Interviewer: The target is the Fe-S cluster assembly iron-binding protein IscA from Actinomycetes: MLTLTQTAAAVIRDIEGRSDLPTGTGVRIAANADGGLDLELRPAPEAGDQVVDDAGAVLFLEADAAAMLDDKELDAAVDPAGSVRFAVTEQEQDGRPSDNGRPH

The starting minibinder is: SSEKAMKLALLAKEAMSKLLNANEEEYERYKEELKKKGFRVSIKGGIFFLSYKGHLIAVPYDAKNKEEEEEVEERIYNAFLEVLKELQ

Backbone model:
């Protein structure tokens, strides 16, 4: 299942909460023919979309995108001018002290 | 090269202006032209979305303020130039 960082969730809430958007608007993520992902705003999920709701950050995952994003984390960085970059990374799999960032 | 990166960043900047001023037929045509160059773009709800080689960018803007358009275009240029640095 896709998880969101606190920053990504906050940014998505801000995007979806803009006053000119219908209630229920979410960011839809779809697989593209180049092997990547596309984002767009949609007023509702399409049939077959997986819906992710992280405290009001609503994503609609097209089936192929949902498969690509399984066990992934969506992160975002916001620059001082307000532009957003999203990144997909691997999730942490357990709560033990981790050696992933520091080898023994 | 940096020259190629700047040309691609200029294309991303110009895409916003083209799409904002396009009628529905032109909008789909411009999106398809950009897609052939690896750019997947959409504009909705005061957000310019861009996908390029696995990088995802969103640039919010005030759709009611036309005087802001040049500032938003510069933000798109700079954001995409940062993406191109990471692809190098």
């Amino acid at each position: 299942m896709l998880t969101l960082t606190q920053t990504a969730a906050a940014v998505i809430r801000d995007i979806e909460g803009r006053s000119d958007l219908p209630t229920g608007t979410g960011v839809r993520i779809a697989a593209n023919a180049d092997g990547g992902l596309d984002l767009e705003l949609r007023p509702a999920p399409e049939a077959g979309d997986q819906v992710v709701d992280d405290a009001g950050a609503v994503l609609f995952l097209e089936a192929d995108a949902a498969a690509m994003l399984d066990d992934k984390e969506l992160d975002a960085a916001v620059d001082p001018a307000g532009s957003v970059r999203f990144a997909v990374t691997e999730q942490e799999q357990d709560g033990r002290p981790s050696d992933n960032g520091r080898p023994h | 090269s940096s020259e190629k990166a700047m040309k691609l960043a200029l294309l991303a900047k110009e895409a916003m202006s083209k799409l904002l001023n396009a009628n529905e037929e032109e909008y789909e045509r411009y999106k398809e032209e950009l897609k052939k160059k690896g750019f997947r773009v959409s504009i909705k709800g005061g957000i310019f979305f861009l996908s390029y080689k696995g990088h995802l960018i969103a640039v919010p803007y005030d759709a009611k303020n036309k005087e802001e358009e040049e500032e938003v275009e510069e933000r798109i240029y700079n954001a995409f130039l940062e993406v191109l640095k990471e692809l190098q």

Designer: All structures here are modeled, so every effect on binding is a prediction rather than a measurement.

Interviewer: Do the binder edits G46->Q and V83->Y damage the interface?

Designer: Yes, predicted binding suffers greatly against the parent, meaning the best design so far. The binder's loop residue G46 makes a backbone hydrogen bond to target R18, which glutamine loses, perhaps because the loop shifts. On helix 3, either side chain at 83 only grazes target R85.

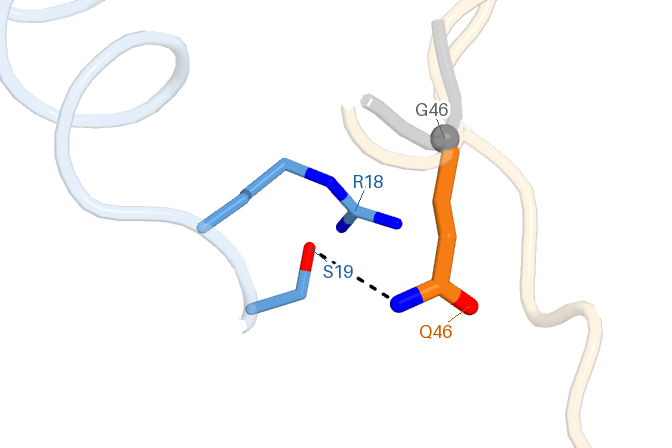
G46->Q is shown near target R18 and S19, with the old residue gray, the new one orange and the target's residues blue. Here and below, any dashes link polar atoms that lie close in one sampled model; the text counts only contacts that most of the models share.

Interviewer: Would D62->N with E82->R compromise the binder's hold?

Designer: Yes, the predicted hold weakens severely. Loop position 62 hardly meets target R18 before or after. On helix 3, the edit at 82 puts a positive charge near target R85, so repulsion may contribute.

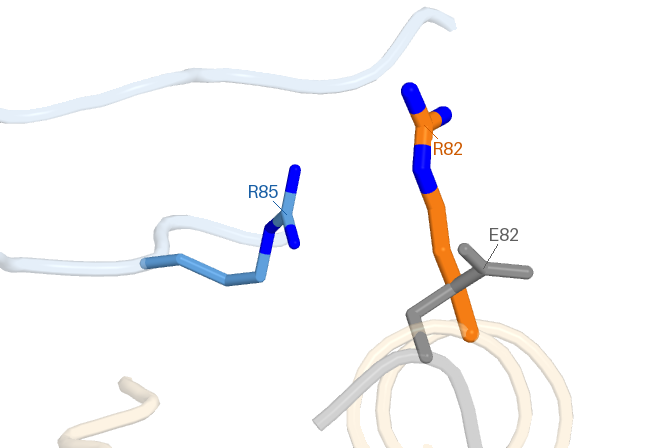
E82->R is shown beside target R85.

Interviewer: Would a mutant with G46->N and L56->M be preferred over the parent?

Designer: No, the parent is predicted to bind better. Asparagine keeps the backbone bond to target R18 and adds a hydrogen bond to target D20. On strand 3, methionine keeps leucine's contacts with target L37, L39 and F86. These contacts don't explain the decline.

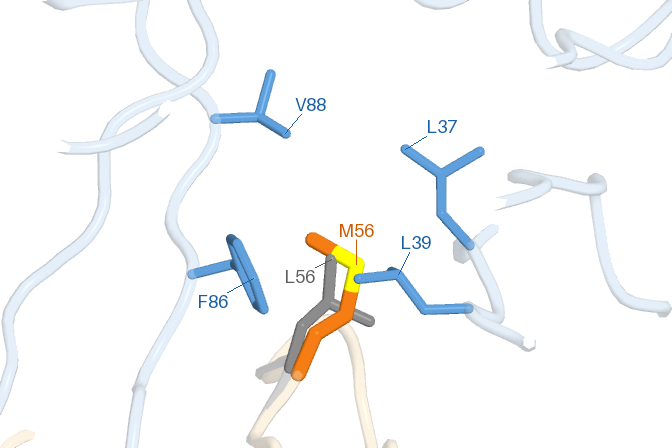
L56->M is shown with target L37, L39, F86 and V88.

Interviewer: Do K44->R and F49->L together hurt or help?

Designer: They hurt predicted binding badly. In the parent, loop residue K44 rests against target L41, and F49 on strand 2 covers target L39, E40 and L41. The mutant can't be placed reliably on the target, so its contacts are unknown.

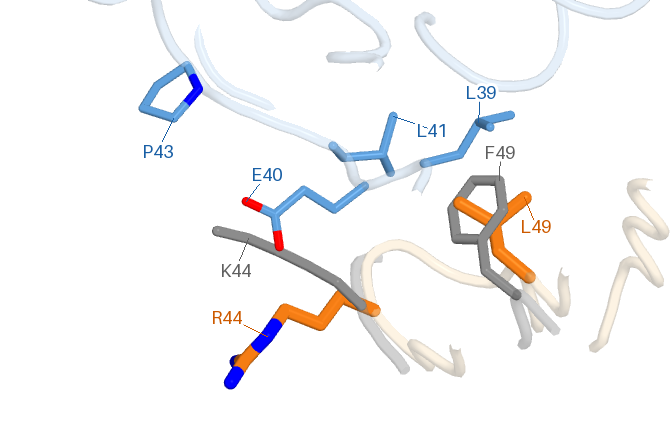
F49->L and K44->R are shown with target L39, E40, L41 and P43.

Interviewer: Is F49->L with L56->Y an improvement?

Designer: No, it's a large predicted step backward. Leucine at 49 scarcely reaches target L39, and tyrosine at 56 keeps the backbone bond to target F86 but loses the packing. Binder R40, K44 and S51 lose contacts too. This greasy patch may need phenylalanine's broad ring at 49 beside a slimmer residue at 56.

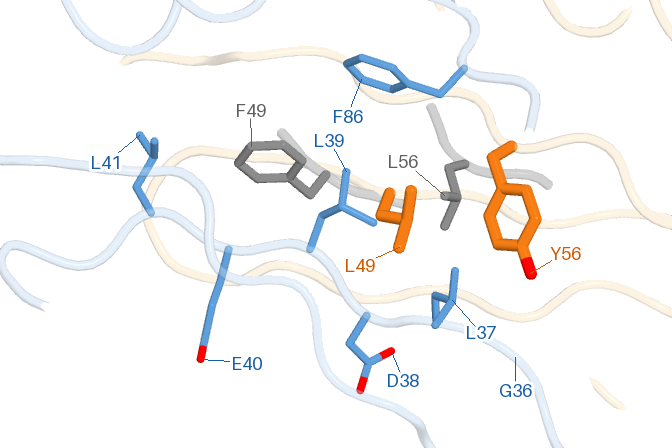
L56->Y and F49->L are shown with target G36 through L41 and F86.

Interviewer: Does pairing G45->R with F49->L damage the interface?

Designer: Yes, binding is expected to suffer heavily. The parent's loop residue G45 bonds through its backbone to target R18, but the mutant has no dependable bound model. All three mutants carrying F49->L fare badly, which suggests the ring matters, although each has a second edit.

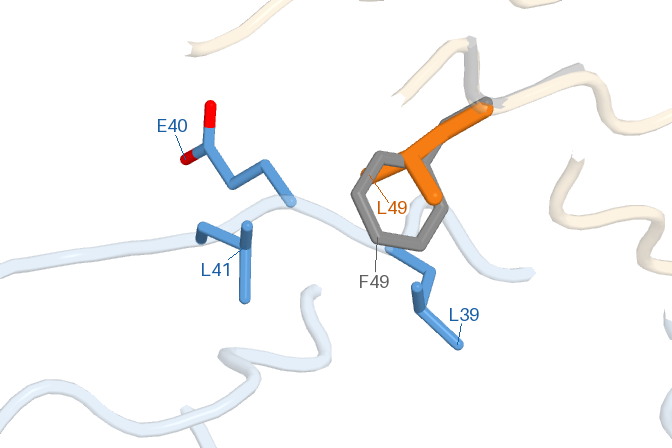
F49->L is shown with target L39, E40 and L41.

Interviewer: Would P60->T and E82->L loosen the hold?

Designer: Yes, a great deal by prediction. In the parent, P60 on strand 3 only skims target R18, G82 and S83, and binder E82 skims target R85. The mutant's placement is uncertain. Proline's rigidity might shape the binder here, but such light contacts offer no explanation.

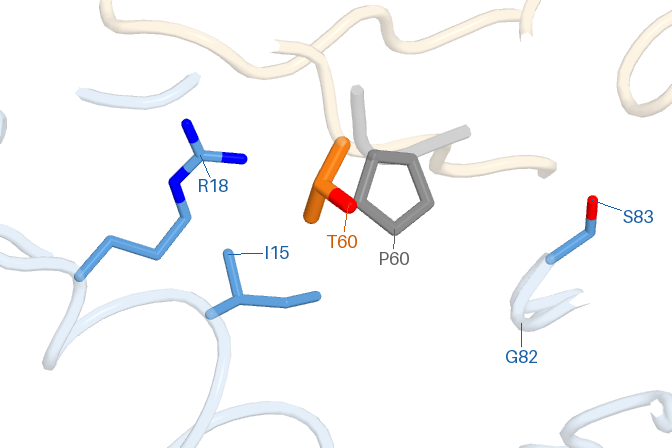
P60->T is shown with target I15, R18, G82 and S83.

Interviewer: Would R40->N with L56->V be the better choice for engaging the target?

Designer: No, the parent is expected to bind far better. Its R40, on strand 1, lies against target N32 and D38 and forms salt bridges with D34 and D38, while the shorter asparagine hardly reaches them. Valine at 56 loses the packing on target L37 and the backbone bond to F86. Either edit could be responsible.

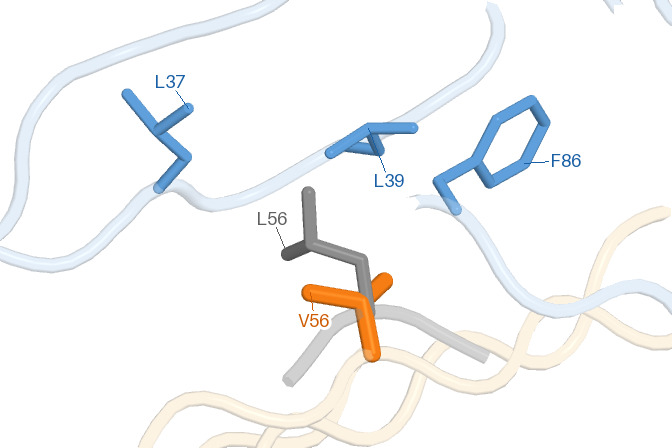
L56->V is shown with target L37, L39 and F86.

Interviewer: Say whether R40->H with E82->D hurts or helps.

Designer: It helps predicted binding, and this mutant becomes the parent. Histidine still packs against target N32 and D38, with a hydrogen bond to D34 in place of the salt bridges. Aspartate at 82 has no stable target contact. A compact polar ring may suit this acidic patch, but the two edits can't be separated.

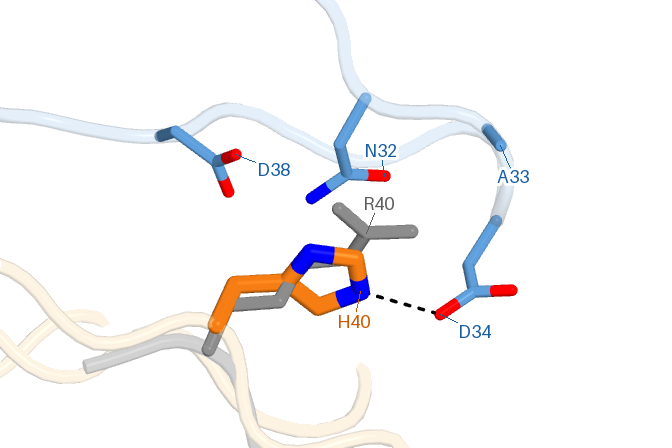
R40->H is shown with target N32, A33, D34 and D38.

Interviewer: Is L56->M with R75->Q an improvement over that parent?

Designer: No, it's predicted to be on par, so the parent stays. Methionine keeps its contacts with target L39 and F86 but loses L37. On helix 3, glutamine rests on target A81 as arginine does, and adds hydrogen bonds to that residue's backbone and to target S83. A gain and a loss might cancel, or both might matter little.

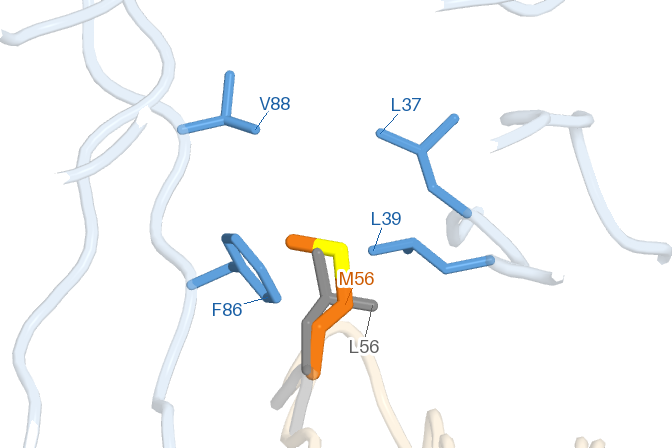
L56->M is shown among target L37, L39, F86 and V88.

Interviewer: Do K44->Q and E86->L damage the interface?

Designer: Yes, modeled binding suffers. In this parent, K44 only brushes the target, whereas glutamine packs against target E40 and L41 and bonds to the latter's backbone. However, leucine at 86 on helix 3 gives up a salt bridge to target R85, and binder S42 and I47 lose some packing. Those losses may outweigh the gains.

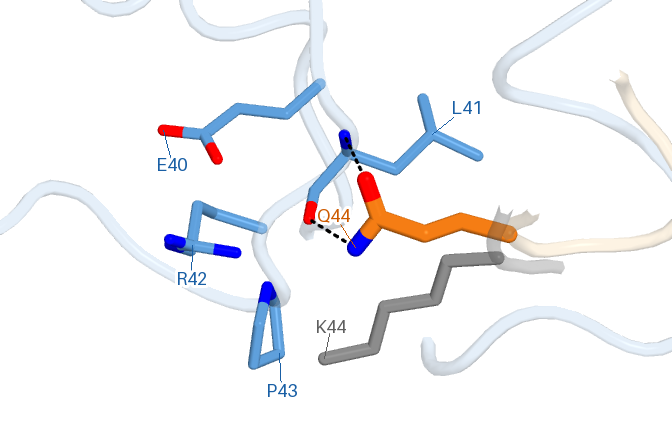
K44->Q is shown with target E40, L41, R42 and P43.

Interviewer: Would H40->R with R75->E compromise the hold?

Designer: Yes, the predicted hold weakens sharply. Arginine at 40 regains its salt bridges to target D34 and D38, glutamate at 75 still touches target A81, and binder S42 loses its packing on target E40. That doesn't account well for so large a drop, but it shows that added salt bridges are no guarantee of improvement.

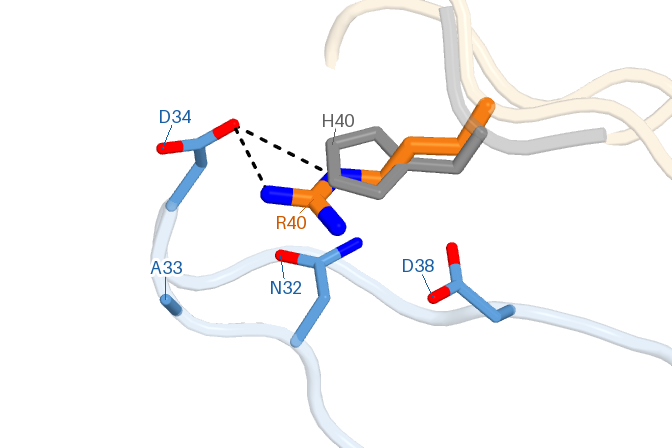
H40->R is shown with target N32, A33, D34 and D38.

Interviewer: Would the mutant with V83->K and E86->Q be preferred?

Designer: No, the parent's computed binding is much better. Lysine at 83 packs against target R85 as valine does, but carries a like charge, while glutamine at 86 loses the salt bridge. Helix 3 becomes more positive opposite an arginine, which plausibly works against it.

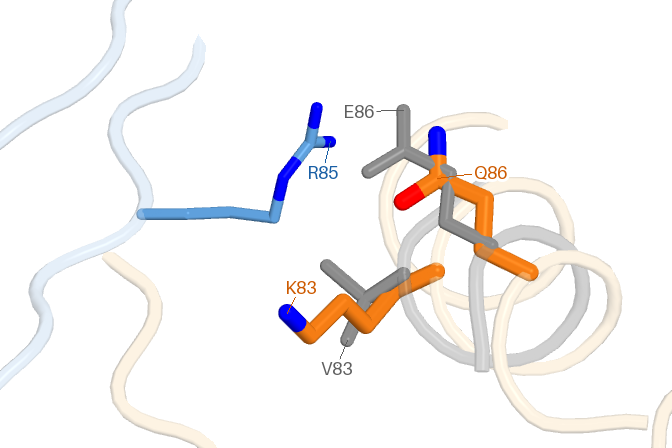
V83->K and E86->Q are shown with target R85.

Interviewer: Do R75->A and A79->L hurt or help?

Designer: They hurt, by prediction. Alanine at 75 no longer reaches target A81. One turn along helix 3, position 79 goes from grazing target S83 to packing against target R85, while binder S42 loses its packing on target E40. The new contact apparently doesn't compensate.

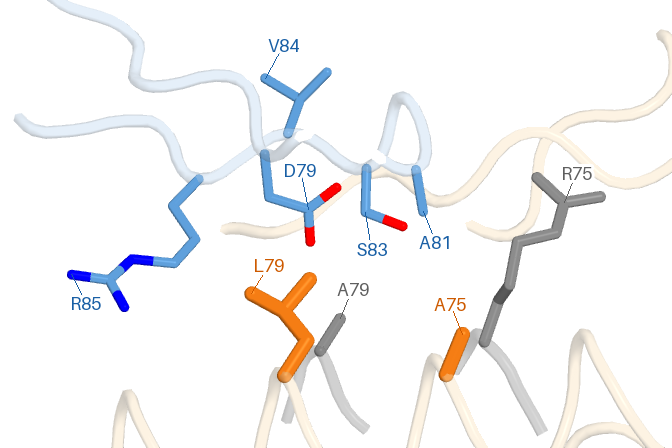
A79->L and R75->A are shown with target residues including A81, S83 and R85.

Interviewer: Is I47->V with R75->Q an improvement?

Designer: Yes, a large predicted improvement, and both edits pass into the parent. On strand 2, the smaller valine keeps isoleucine's packing against target I15 and L41 but drops that against R18. Glutamine again adds hydrogen bonds to target S83 and the A81 backbone. Since R75->Q gives no net gain alongside L56->M, valine may be important, perhaps by easing crowding, but neither edit is isolated.

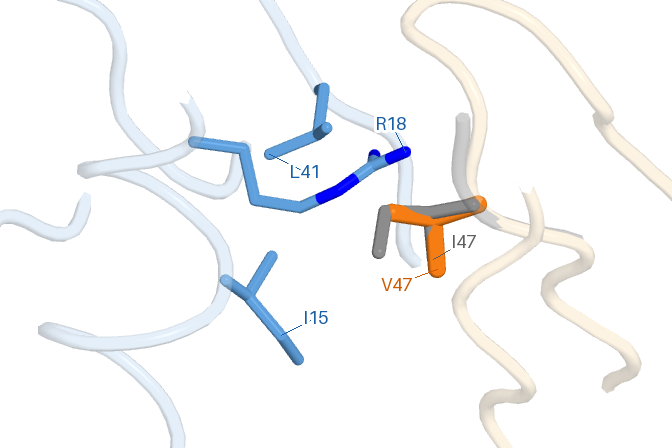
I47->V is shown with target I15, R18 and L41.

Interviewer: Do S17->A and Y61->P damage the new parent's interface?

Designer: Yes, binding is predicted to suffer greatly. Binder S17, on helix 1, has no lasting target contact, while loop residue Y61 makes a backbone hydrogen bond to target R18. No trustworthy bound arrangement emerges for the mutant. Proline restricts the backbone and lacks an amide hydrogen, so it could disrupt that loop.

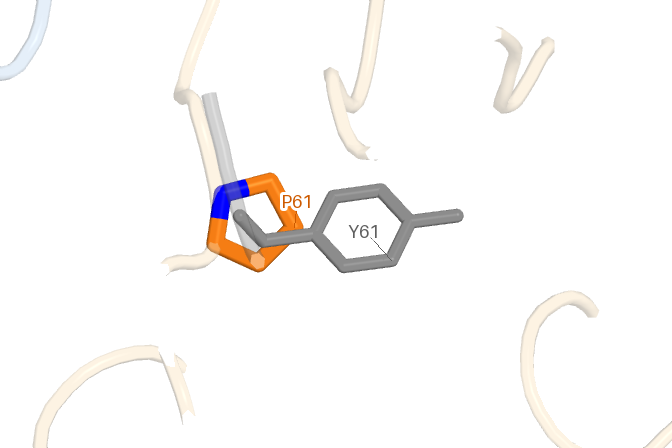
Y61->P is shown with no target residue near enough to draw.

Interviewer: Would I57->Y with A58->Q compromise the hold?

Designer: Yes, the expected hold is far weaker. Both positions lie on strand 3, where the parent's I57 only brushes target V84 and R85, and its A58 pairs backbone to backbone with target V84. How the mutant sits on the target is unclear. Two larger side chains might keep the strands from meeting, though there are no reliable contacts to confirm it.

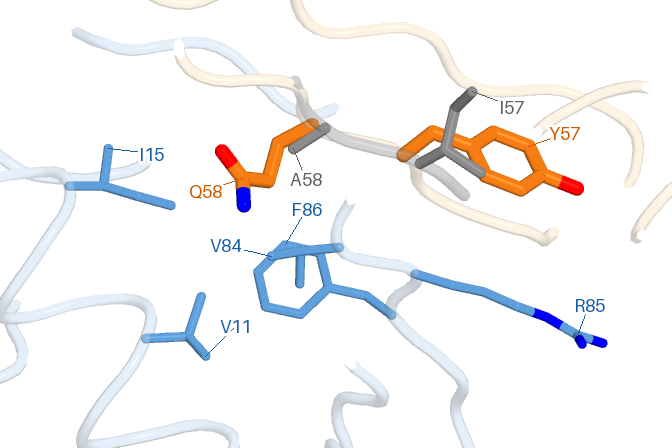
A58->Q and I57->Y are shown with target V11, I15, V84, R85 and F86.

Interviewer: Would a mutant with I57->L and Y61->P be preferred over the parent?

Designer: No, the parent is predicted to bind better by a wide margin. Position 57 touches the target only lightly either way. Proline loses the backbone bond to target R18, binder G46 loses its own, and binder F49 comes off target V27. Both mutants with Y61->P fare very poorly, making proline the shared suspect, though each has a partner edit.

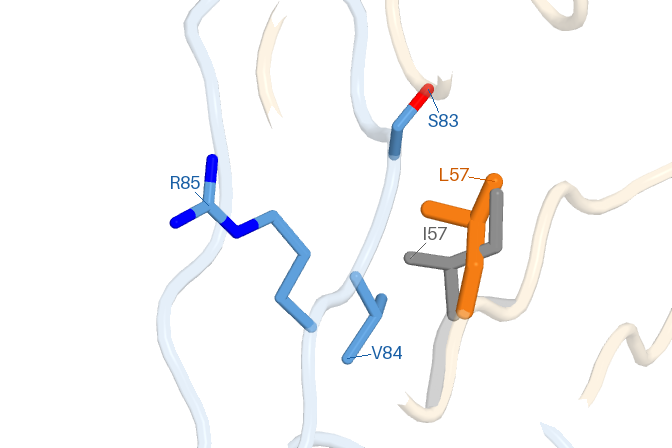
I57->L is shown with target S83, V84 and R85.

Interviewer: Say whether L56->Y with A58->L hurts or helps.

Designer: It hurts computed binding severely. Both positions keep their backbone bonds to the target strand. Tyrosine gains a hydrogen bond to the backbone of target L37 but leaves L39, and leucine adds packing against target I15, V84 and F86. Meanwhile, binder F49 loses its packing on target V27 and E40. The extra bulk may push that ring out of place, costing more than the new contacts supply.

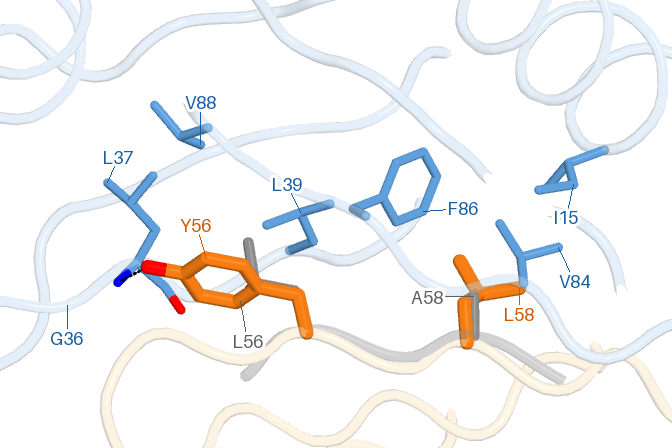
L56->Y and A58->L are shown with target residues including I15, L37, L39, V84 and F86.

Interviewer: Which design comes out best overall?

Designer: The one carrying R40->H, I47->V, R75->Q and E82->D, which has a confidently modeled interface and is predicted to bind far better than the start. Its sequence is: SSEKAMKLALLAKEAMSKLLNANEEEYERYKEELKKKGFHVSIKGGVFFLSYKGHLIAVPYDAKNKEEEEEVEEQIYNAFLDVLKELQ

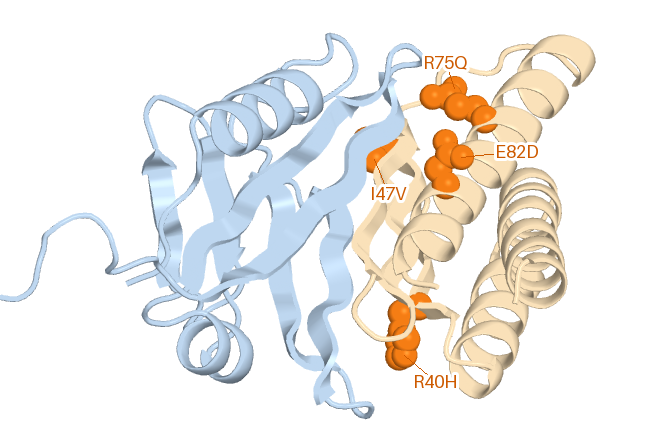
The whole final complex is shown with the target pale blue, the binder pale orange and the side chains that differ from the start as orange spheres.

Interviewer: What does this target want from a binder?

Designer: The predictions favor strand pairing beside a snug hydrophobic patch. Binder L56 and A58 bond backbone to backbone with target F86 and V84, and binder S51 bonds to the backbone of target L37. Phenylalanine at 49 covers target V27, L39 and E40, while a compact valine at 47 meets target I15 and L41.

Around that core, they favor polar partners: histidine at 40 for target D34 and D38, glutamine at 75 for target A81 and S83, and glutamate at 86 for target R85. The loops at binder G46 and Y61 offer their backbones to target R18.

Since every edit comes paired, blame for any single one is an inference. Still, the predictions argue against losing the ring at 49, adding bulk at 56 through 58, putting proline at 61, or bringing positive charge near target R85.